Side-Chain Changes in a Minibinder Against a Bacteroidota Membrane Protein

The target was a membrane protein from Bacteroidota: MKTQDPIKTIMTAQVYTVQEDGDLHEVIHMFKKHKIRHVPVLKGKQLVGMISRTDINRLSFGALFENQQGTDETVLEMLSINEVMTSKIKVAQATQSIHEVAHIFTTEKFHTLPVVEDGNLVGIVSTTDVILYFLGKP

The starting design was a 63-residue minibinder: SRMIRRMAYLYIAIMEELGDNAGPEGEAEDAGDDSPAARRRRMLRRMARLLWPILLRYRLAHA

Folding the sequences together gives this model.
């Protein structure tokens, strides 16, 4: 497999997602259950954002001073995913080469990219995926 | 070479330790924080930034 191959050949194609009008508890559950760091946010099949543990932590910074267990639960129940997510995100096209996507990681500070095809989310790729691909070639 | 392979494993270990703190949001949270943990995370990010282009250039040249 060569670095000119499409990025979809090394991406994680089974992607856990949430809908933009969903409950933040769903996101927190996914972080724990699937041991993932970022969750793409959809409107139907359309990718509209990404939500990370860091996004959640910013809204829960008041819990750093917590004296009440239920305060964080109430706040999380009142907010929707689209109010917490990062909506201006860079994506990779499924047909872009591994080389092209690796170059994006070189020029940017983020280390993961959602992968889209015809506007629909088809996977996620990370710098770790690229490095593991390099390690898998003798 | 063994050197490049060791550098690749080092990169992966750094990214695993940093986790969600690897990206620009984590970097911004650590800005101005002089705690040992924040200083370590800044060092790890610097190391990762140095390693990535080396690993990419080597594999592209030898792929």
């Amino acid at each position: 497999m060569k670095t000119q191959d499409p990025i979809k050949t090394i991406m994680t194609a089974q992607v856990y997602t949430v809908q933009e009008d969903g409950d933040l508890h769903e996101v927190i559950h996914m972080f724990k259950k699937h041991k993932i760091r970022h969750v793409p946010v959809l409107k139907g099949k359309q990718l509209v954002g990404m939500i990370s543990r860091t996004d959640i932590n910013r809204l829960s910074f008041g819990a750093l001073f917590e004296n009440q267990q239920g305060t964080d639960e109430t706040v999380l129940e009142m907010l929707s995913i689209n109010e917490v997510m990062t909506s201006k995100i860079k994506v990779a096209q499924a047909t872009q080469s591994i080389h092209e996507v690796a170059h994006i990681f070189t020029t940017e500070k983020f280390h993961t990219l959602p992968v889209v095809e015809d506007g629909n989310l088809v996977g996620i790729v990370s710098t770790t995926d690229v490095i593991l691909y390099f390690l898998g070639k003798p | 070479s063994r050197m490049i392979r060791r550098m690749a494993y080092l990169y992966i270990a750094i990214m695993e330790e940093l986790g969600d703190n690897a990206g620009p949001e984590g970097e911004a949270e650590d800005a101005g924080d002089d705690s040992p943990a924040a200083r370590r995370r800044r060092m790890l990010r610097r190391m990762a930034r140095l390693l990535w282009p080396i690993l990419l250039r080597y594999r592209l040249a030898h792929a």

All structures and binding effects described here, however plausible, were computed rather than measured.

Mutant 1. Following W52E, the binder was predicted to bind the target far more weakly. Trp52, in binder helix 3, had lain against target Ala102, Phe105, Thr106, Thr127, Val130 and Ile131, and hydrogen-bonded to Thr106. The mutant could not be placed reliably, but a smaller, charged side chain probably suited this largely nonpolar patch poorly. The starting design remained the current lead.

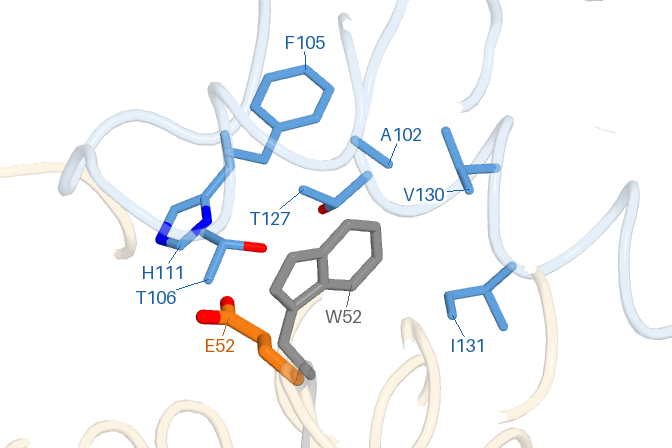
W52E laid onto the earlier pose near target Phe105, Thr106 and Ile131, with the old side chain gray, the new one orange and target residues blue. Here and below, any dashes link polar atoms that lie close in one sampled model; a bond that most other predictions lack is treated as absent in the text.

Mutant 2. In simulations of the complex, the R59I mutant was predicted to bind more favorably than the current lead. Both side chains reached from helix 3 to target Phe134, but compact, nonpolar isoleucine plausibly suited the aromatic ring better than charged arginine. Binder Ile4 also gained contact with Phe134, while binder Leu56 lost it. The change was kept.

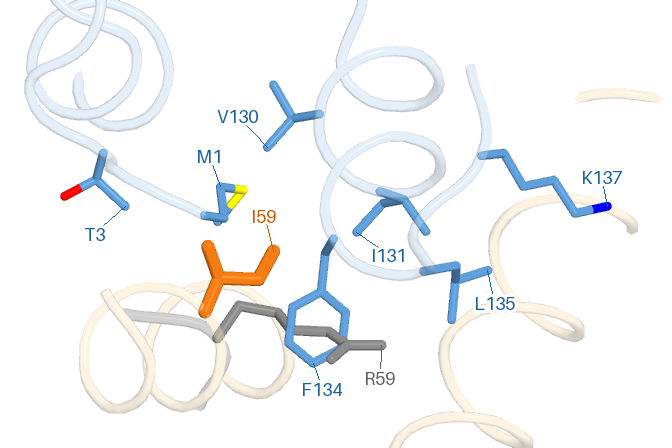
R59I with target Thr3, Val130, Ile131 and Phe134.

Mutant 3. The sequence containing M15S was predicted to bind more loosely. Met15, in binder helix 1, had rested against target His111, whereas serine hydrogen-bonded to target Thr128. The backbone of binder Ala22 also lost its hydrogen bond to His111. New polar contacts apparently did not replace the longer, nonpolar side chain, and the change was dropped.

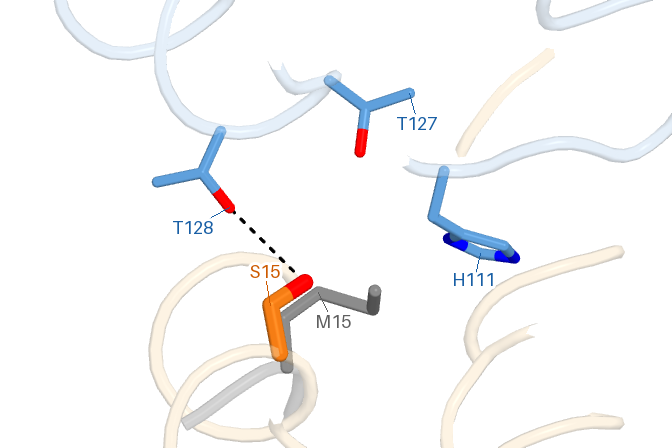
M15S with target His111, Thr127 and Thr128.

Mutant 4. Computed binding after Y11W/L60Q was far worse than that of the current lead. In helix 1, Trp11 reached target His111 but lacked the tyrosine's hydrogen bond to target Thr127. In helix 3, Gln60 hydrogen-bonded to target His99 but lost the leucine's contact with target Thr3. Either loss could have been responsible, and neither change was kept.

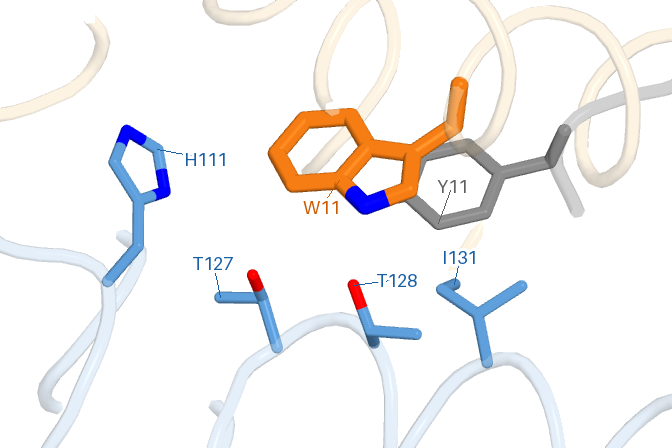
Y11W with target His111, Thr127 and Ile131.

Mutant 5. With M15L/E25R in place, the binder roughly matched the current lead in predicted binding. Binder Leu15 preserved the contact with target His111. In helix 2, Arg25 traded target His38, Ser52 and Thr54 for a salt bridge to Asp55 and a hydrogen bond to Thr86, but approached the like charge of target Arg58. Gains and losses may have cancelled, and the pair was set aside.

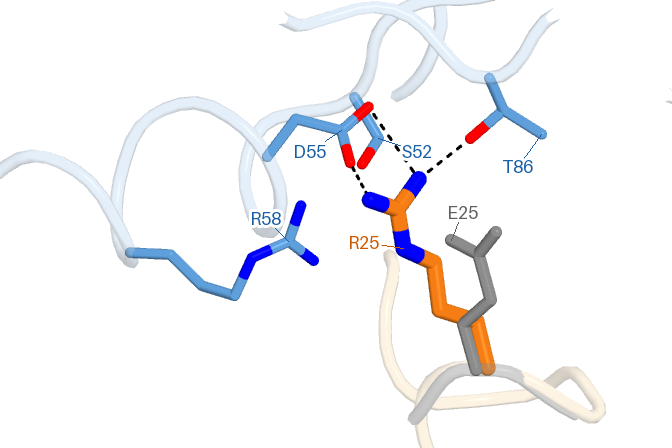
E25R with target Asp55, Arg58 and Thr86, the old binder laid onto the new pose.

Mutant 6. Following L56Q, the binder was expected to bind more weakly. This helix 3 position still touched target Ala102, although a polar amide was probably a poorer partner for its methyl group. More distant contacts also disappeared, including that between binder Pro24 and target Lys109. Leucine was retained.

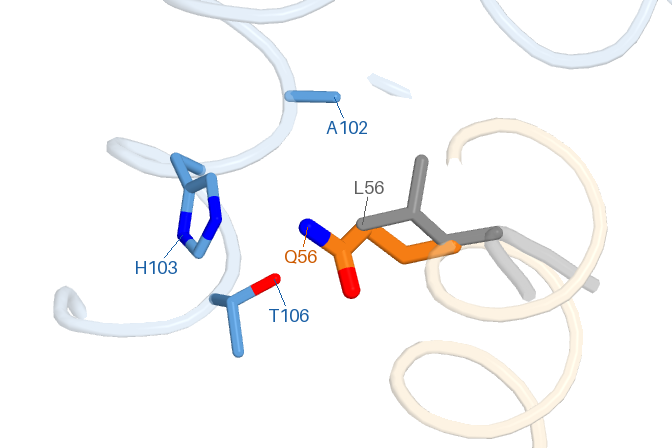
L56Q with target Ala102, His103 and Thr106.

Mutant 7. In complex with the target, the I4W mutant was computed to bind more favorably than the current lead. Ile4, early in binder helix 1, had touched target Phe134, whereas tryptophan covered both Phe134 and Leu135. Its broad ring probably buried more of this hydrophobic surface. The change joined R59I in the current lead.

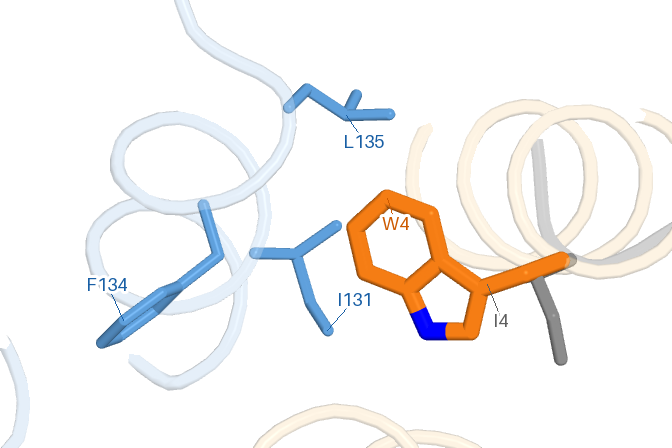
I4W with target Ile131, Phe134 and Leu135.

Mutant 8. The sequence containing Y9V/D20E bound with essentially unchanged predicted tightness. In helix 1, the shorter Val9 lost steady contact with target Leu135, while Glu20, in the following loop, stayed against target Ile36 and Arg37. The binder's Tyr9 contact therefore seemed dispensable, unless D20E compensated for it. Neither change was adopted.

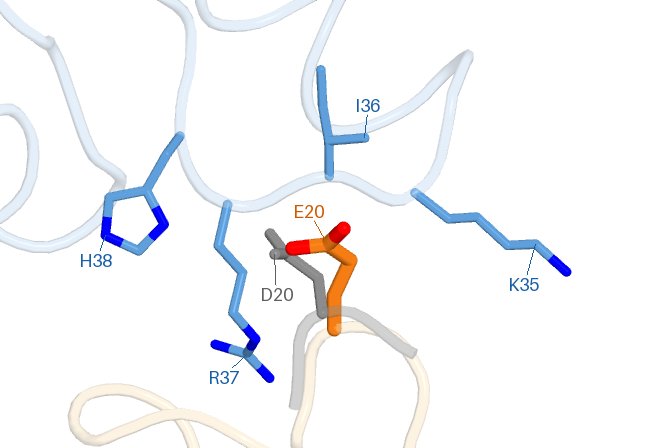
D20E with target Ile36 and Arg37.

Mutant 9. Predicted binding after L55M was on par with that of the current lead. Leucine and methionine both met target Ile131 from helix 3, suggesting that either medium-sized hydrophobic side chain sufficed. The binder kept Leu55.

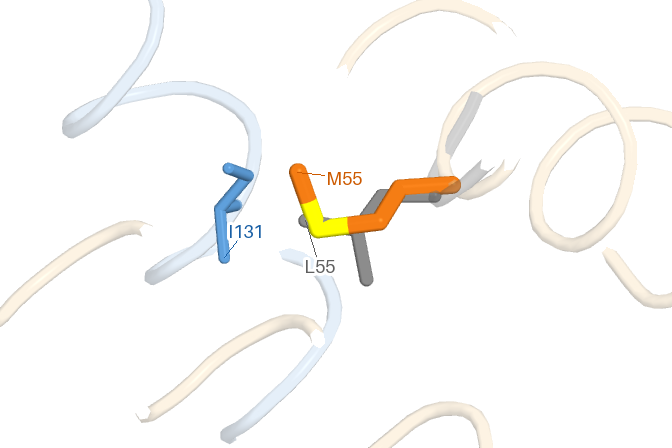
L55M with target Ile131.

Mutant 10. With R5Y in place, modelled binding about equalled that of the current lead. Both residues leaned from helix 1 onto target Leu135, where the tyrosine ring presumably served much as arginine's hydrocarbon stem had. The binder kept Arg5.

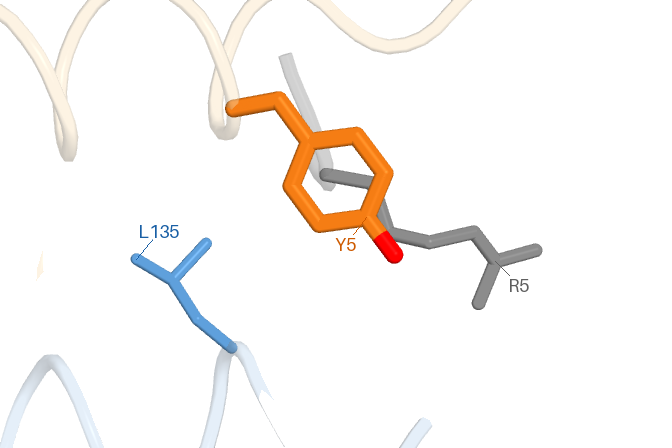
R5Y with target Leu135.

Mutant 11. Following Y11L/L56M, the binder was predicted to bind far more weakly. Binder Leu11 still touched target Ile131 but could not reproduce the hydrogen bond to Thr127. Binder residue 56 moved from target Ala102 to Thr106, which lost its hydrogen bond with binder Trp52. Together with mutant 4, this suggested that the Tyr11 hydroxyl mattered, although neither mutant isolated it. Both changes were discarded.

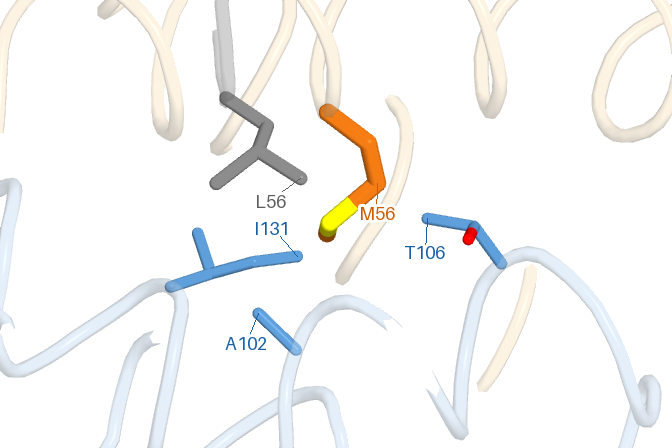
L56M with target Ala102, Thr106 and Ile131.

Mutant 12. In simulations, the E25D mutant was predicted to bind about as favorably as the current lead. The shorter acid hydrogen-bonded to target His38 and Thr54 instead of Ser52, while binder Glu27 lost its salt bridge to target Lys109. This polar region seemed to accept several arrangements, and the binder kept Glu25.

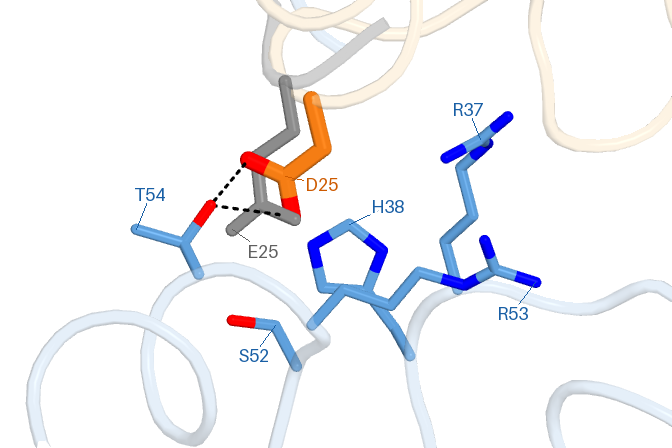
E25D with target His38, Ser52 and Thr54.

Mutant 13. The sequence containing A8S/E27F was computed to bind more loosely. In helix 1, Ser8 stayed against target Leu135, bringing a hydroxyl to a nonpolar contact. In helix 2, Phe27 gave up the salt bridge to target Lys109 and found no lasting partner. Either change could have hurt, though mutant 12 had lost that bridge without evident cost. Both were dropped.

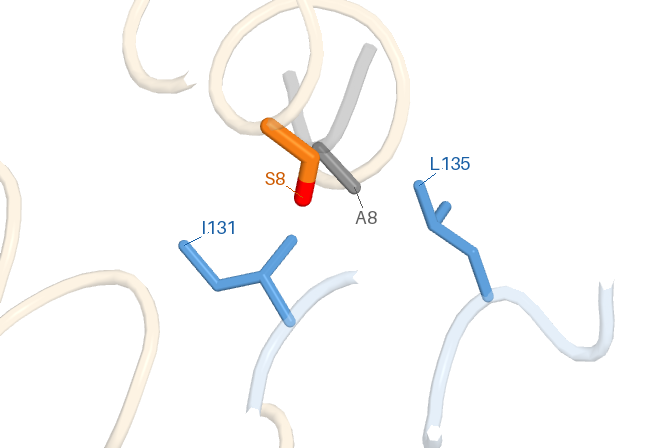
A8S with target Ile131 and Leu135.

Mutant 14. Predicted binding after M15P/L56F was far worse than that of the current lead. Binder Pro15 lost contact with target His111 and may have distorted helix 1, since proline lacks a backbone amide hydrogen. The binder also shifted: its Phe56 occupied the patch around target Phe105, while its Trp52 left target Ala102 and reached His111. The two effects could not be separated, and neither change was kept.

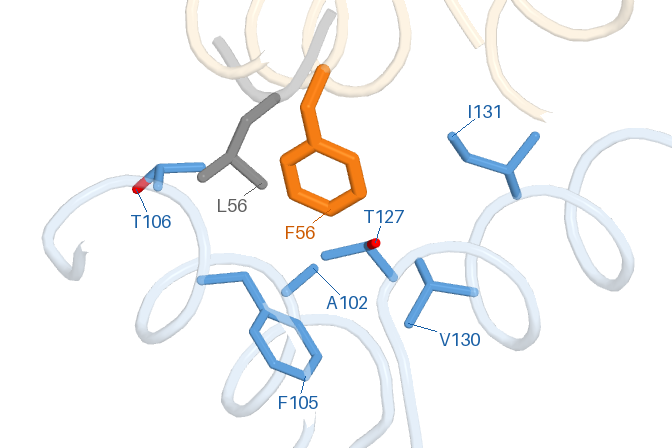
L56F with target Ala102, Phe105 and Ile131, the old binder laid onto the new pose.

Mutant 15. With D20A/A63Q in place, the binder was predicted to outperform the current lead. Binder Ala20 lost contact with target Ile36 but still touched Arg37, hydrogen-bonding to it through its own backbone. At the binder's C terminus, where alanine had only grazed target Met1, glutamine lay against Met1 and Thr3 and hydrogen-bonded to the backbone of target Lys2. Either change could have supplied the gain, and both were carried forward.

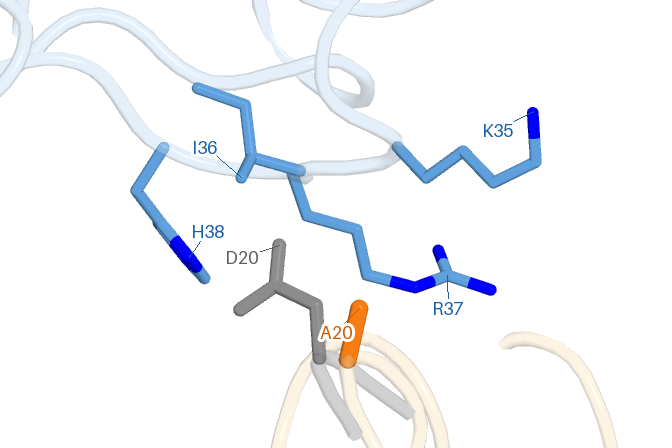
D20A with target Ile36 and Arg37.

Mutant 16. Following I59W, the binder was expected to bind far more weakly. Tryptophan kept the contact with target Phe134 and added Thr3 and Ile98, but binder Gln63 lost its hydrogen bond to target Lys2. Despite touching more residues, the bulky ring may have crowded the target's N terminus. Isoleucine was retained.

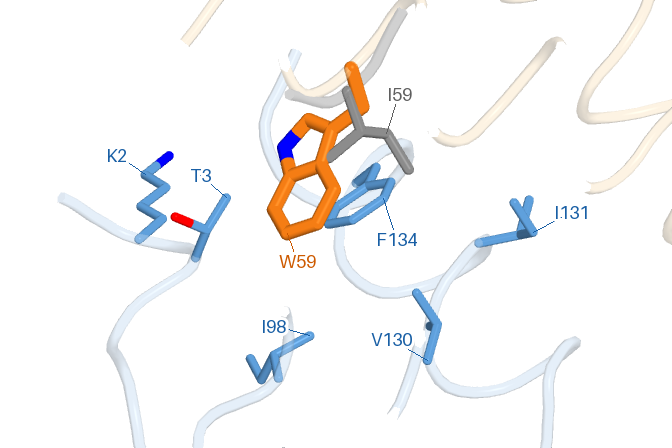
I59W with target Lys2, Thr3, Ile98 and Phe134.

Mutant 17. In the modelled complex, the W52K/I59W mutant was predicted to bind far less favorably than the current lead. Binder Lys52 exchanged most of the tryptophan's nonpolar contacts for hydrogen bonds to target His111 and the backbones of Phe105, Glu108 and Phe110. Binder Gln63 again lost its hydrogen bond. Because I59W alone had been very damaging, the lysine's share was uncertain. Both changes were rejected.

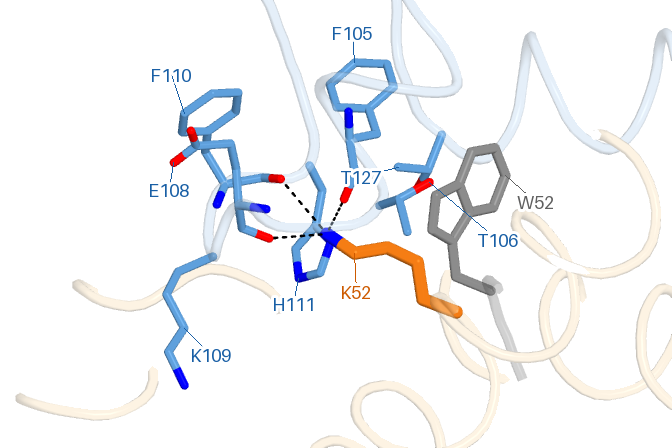
W52K with target Phe105, Glu108, Phe110 and His111.

The best design was mutant 15, which carried I4W/D20A/R59I/A63Q and was predicted to bind far better than the starting design, with a confidently modelled interface. Its sequence was: SRMWRRMAYLYIAIMEELGANAGPEGEAEDAGDDSPAARRRRMLRRMARLLWPILLRYILAHQ

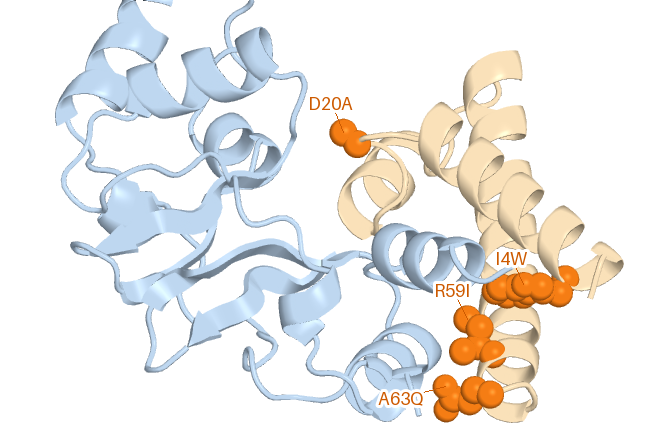
The final complex, with the target pale blue, the binder pale orange and side chains that differ from the start as orange spheres.

Overall, the predictions favored a binder that covered the target's nonpolar helical surface with hydrophobic side chains of suitable size. Binder Trp52 filled the patch around target Phe105 and Ile131, supported by leucine at binder position 56 and leucine or methionine at 55. Near target Phe134, a broad tryptophan was favored at binder position 4 but a compact isoleucine at 59. Methionine, or probably leucine, at binder position 15 suited target His111, and binder Tyr11 appeared worth keeping for its hydrogen bond to target Thr127.

Elsewhere on the binder, the predictions favored Ala20 and Gln63 as a pair and tolerated the replacements tried at positions 5, 9 and 25. They disfavored charge at 52, polar replacements at 15 and 56, and a bulky ring at 59. The A8S/E27F and M15P/L56F pairs also fared poorly, and new hydrogen bonds did not reliably make up for lost hydrophobic contact.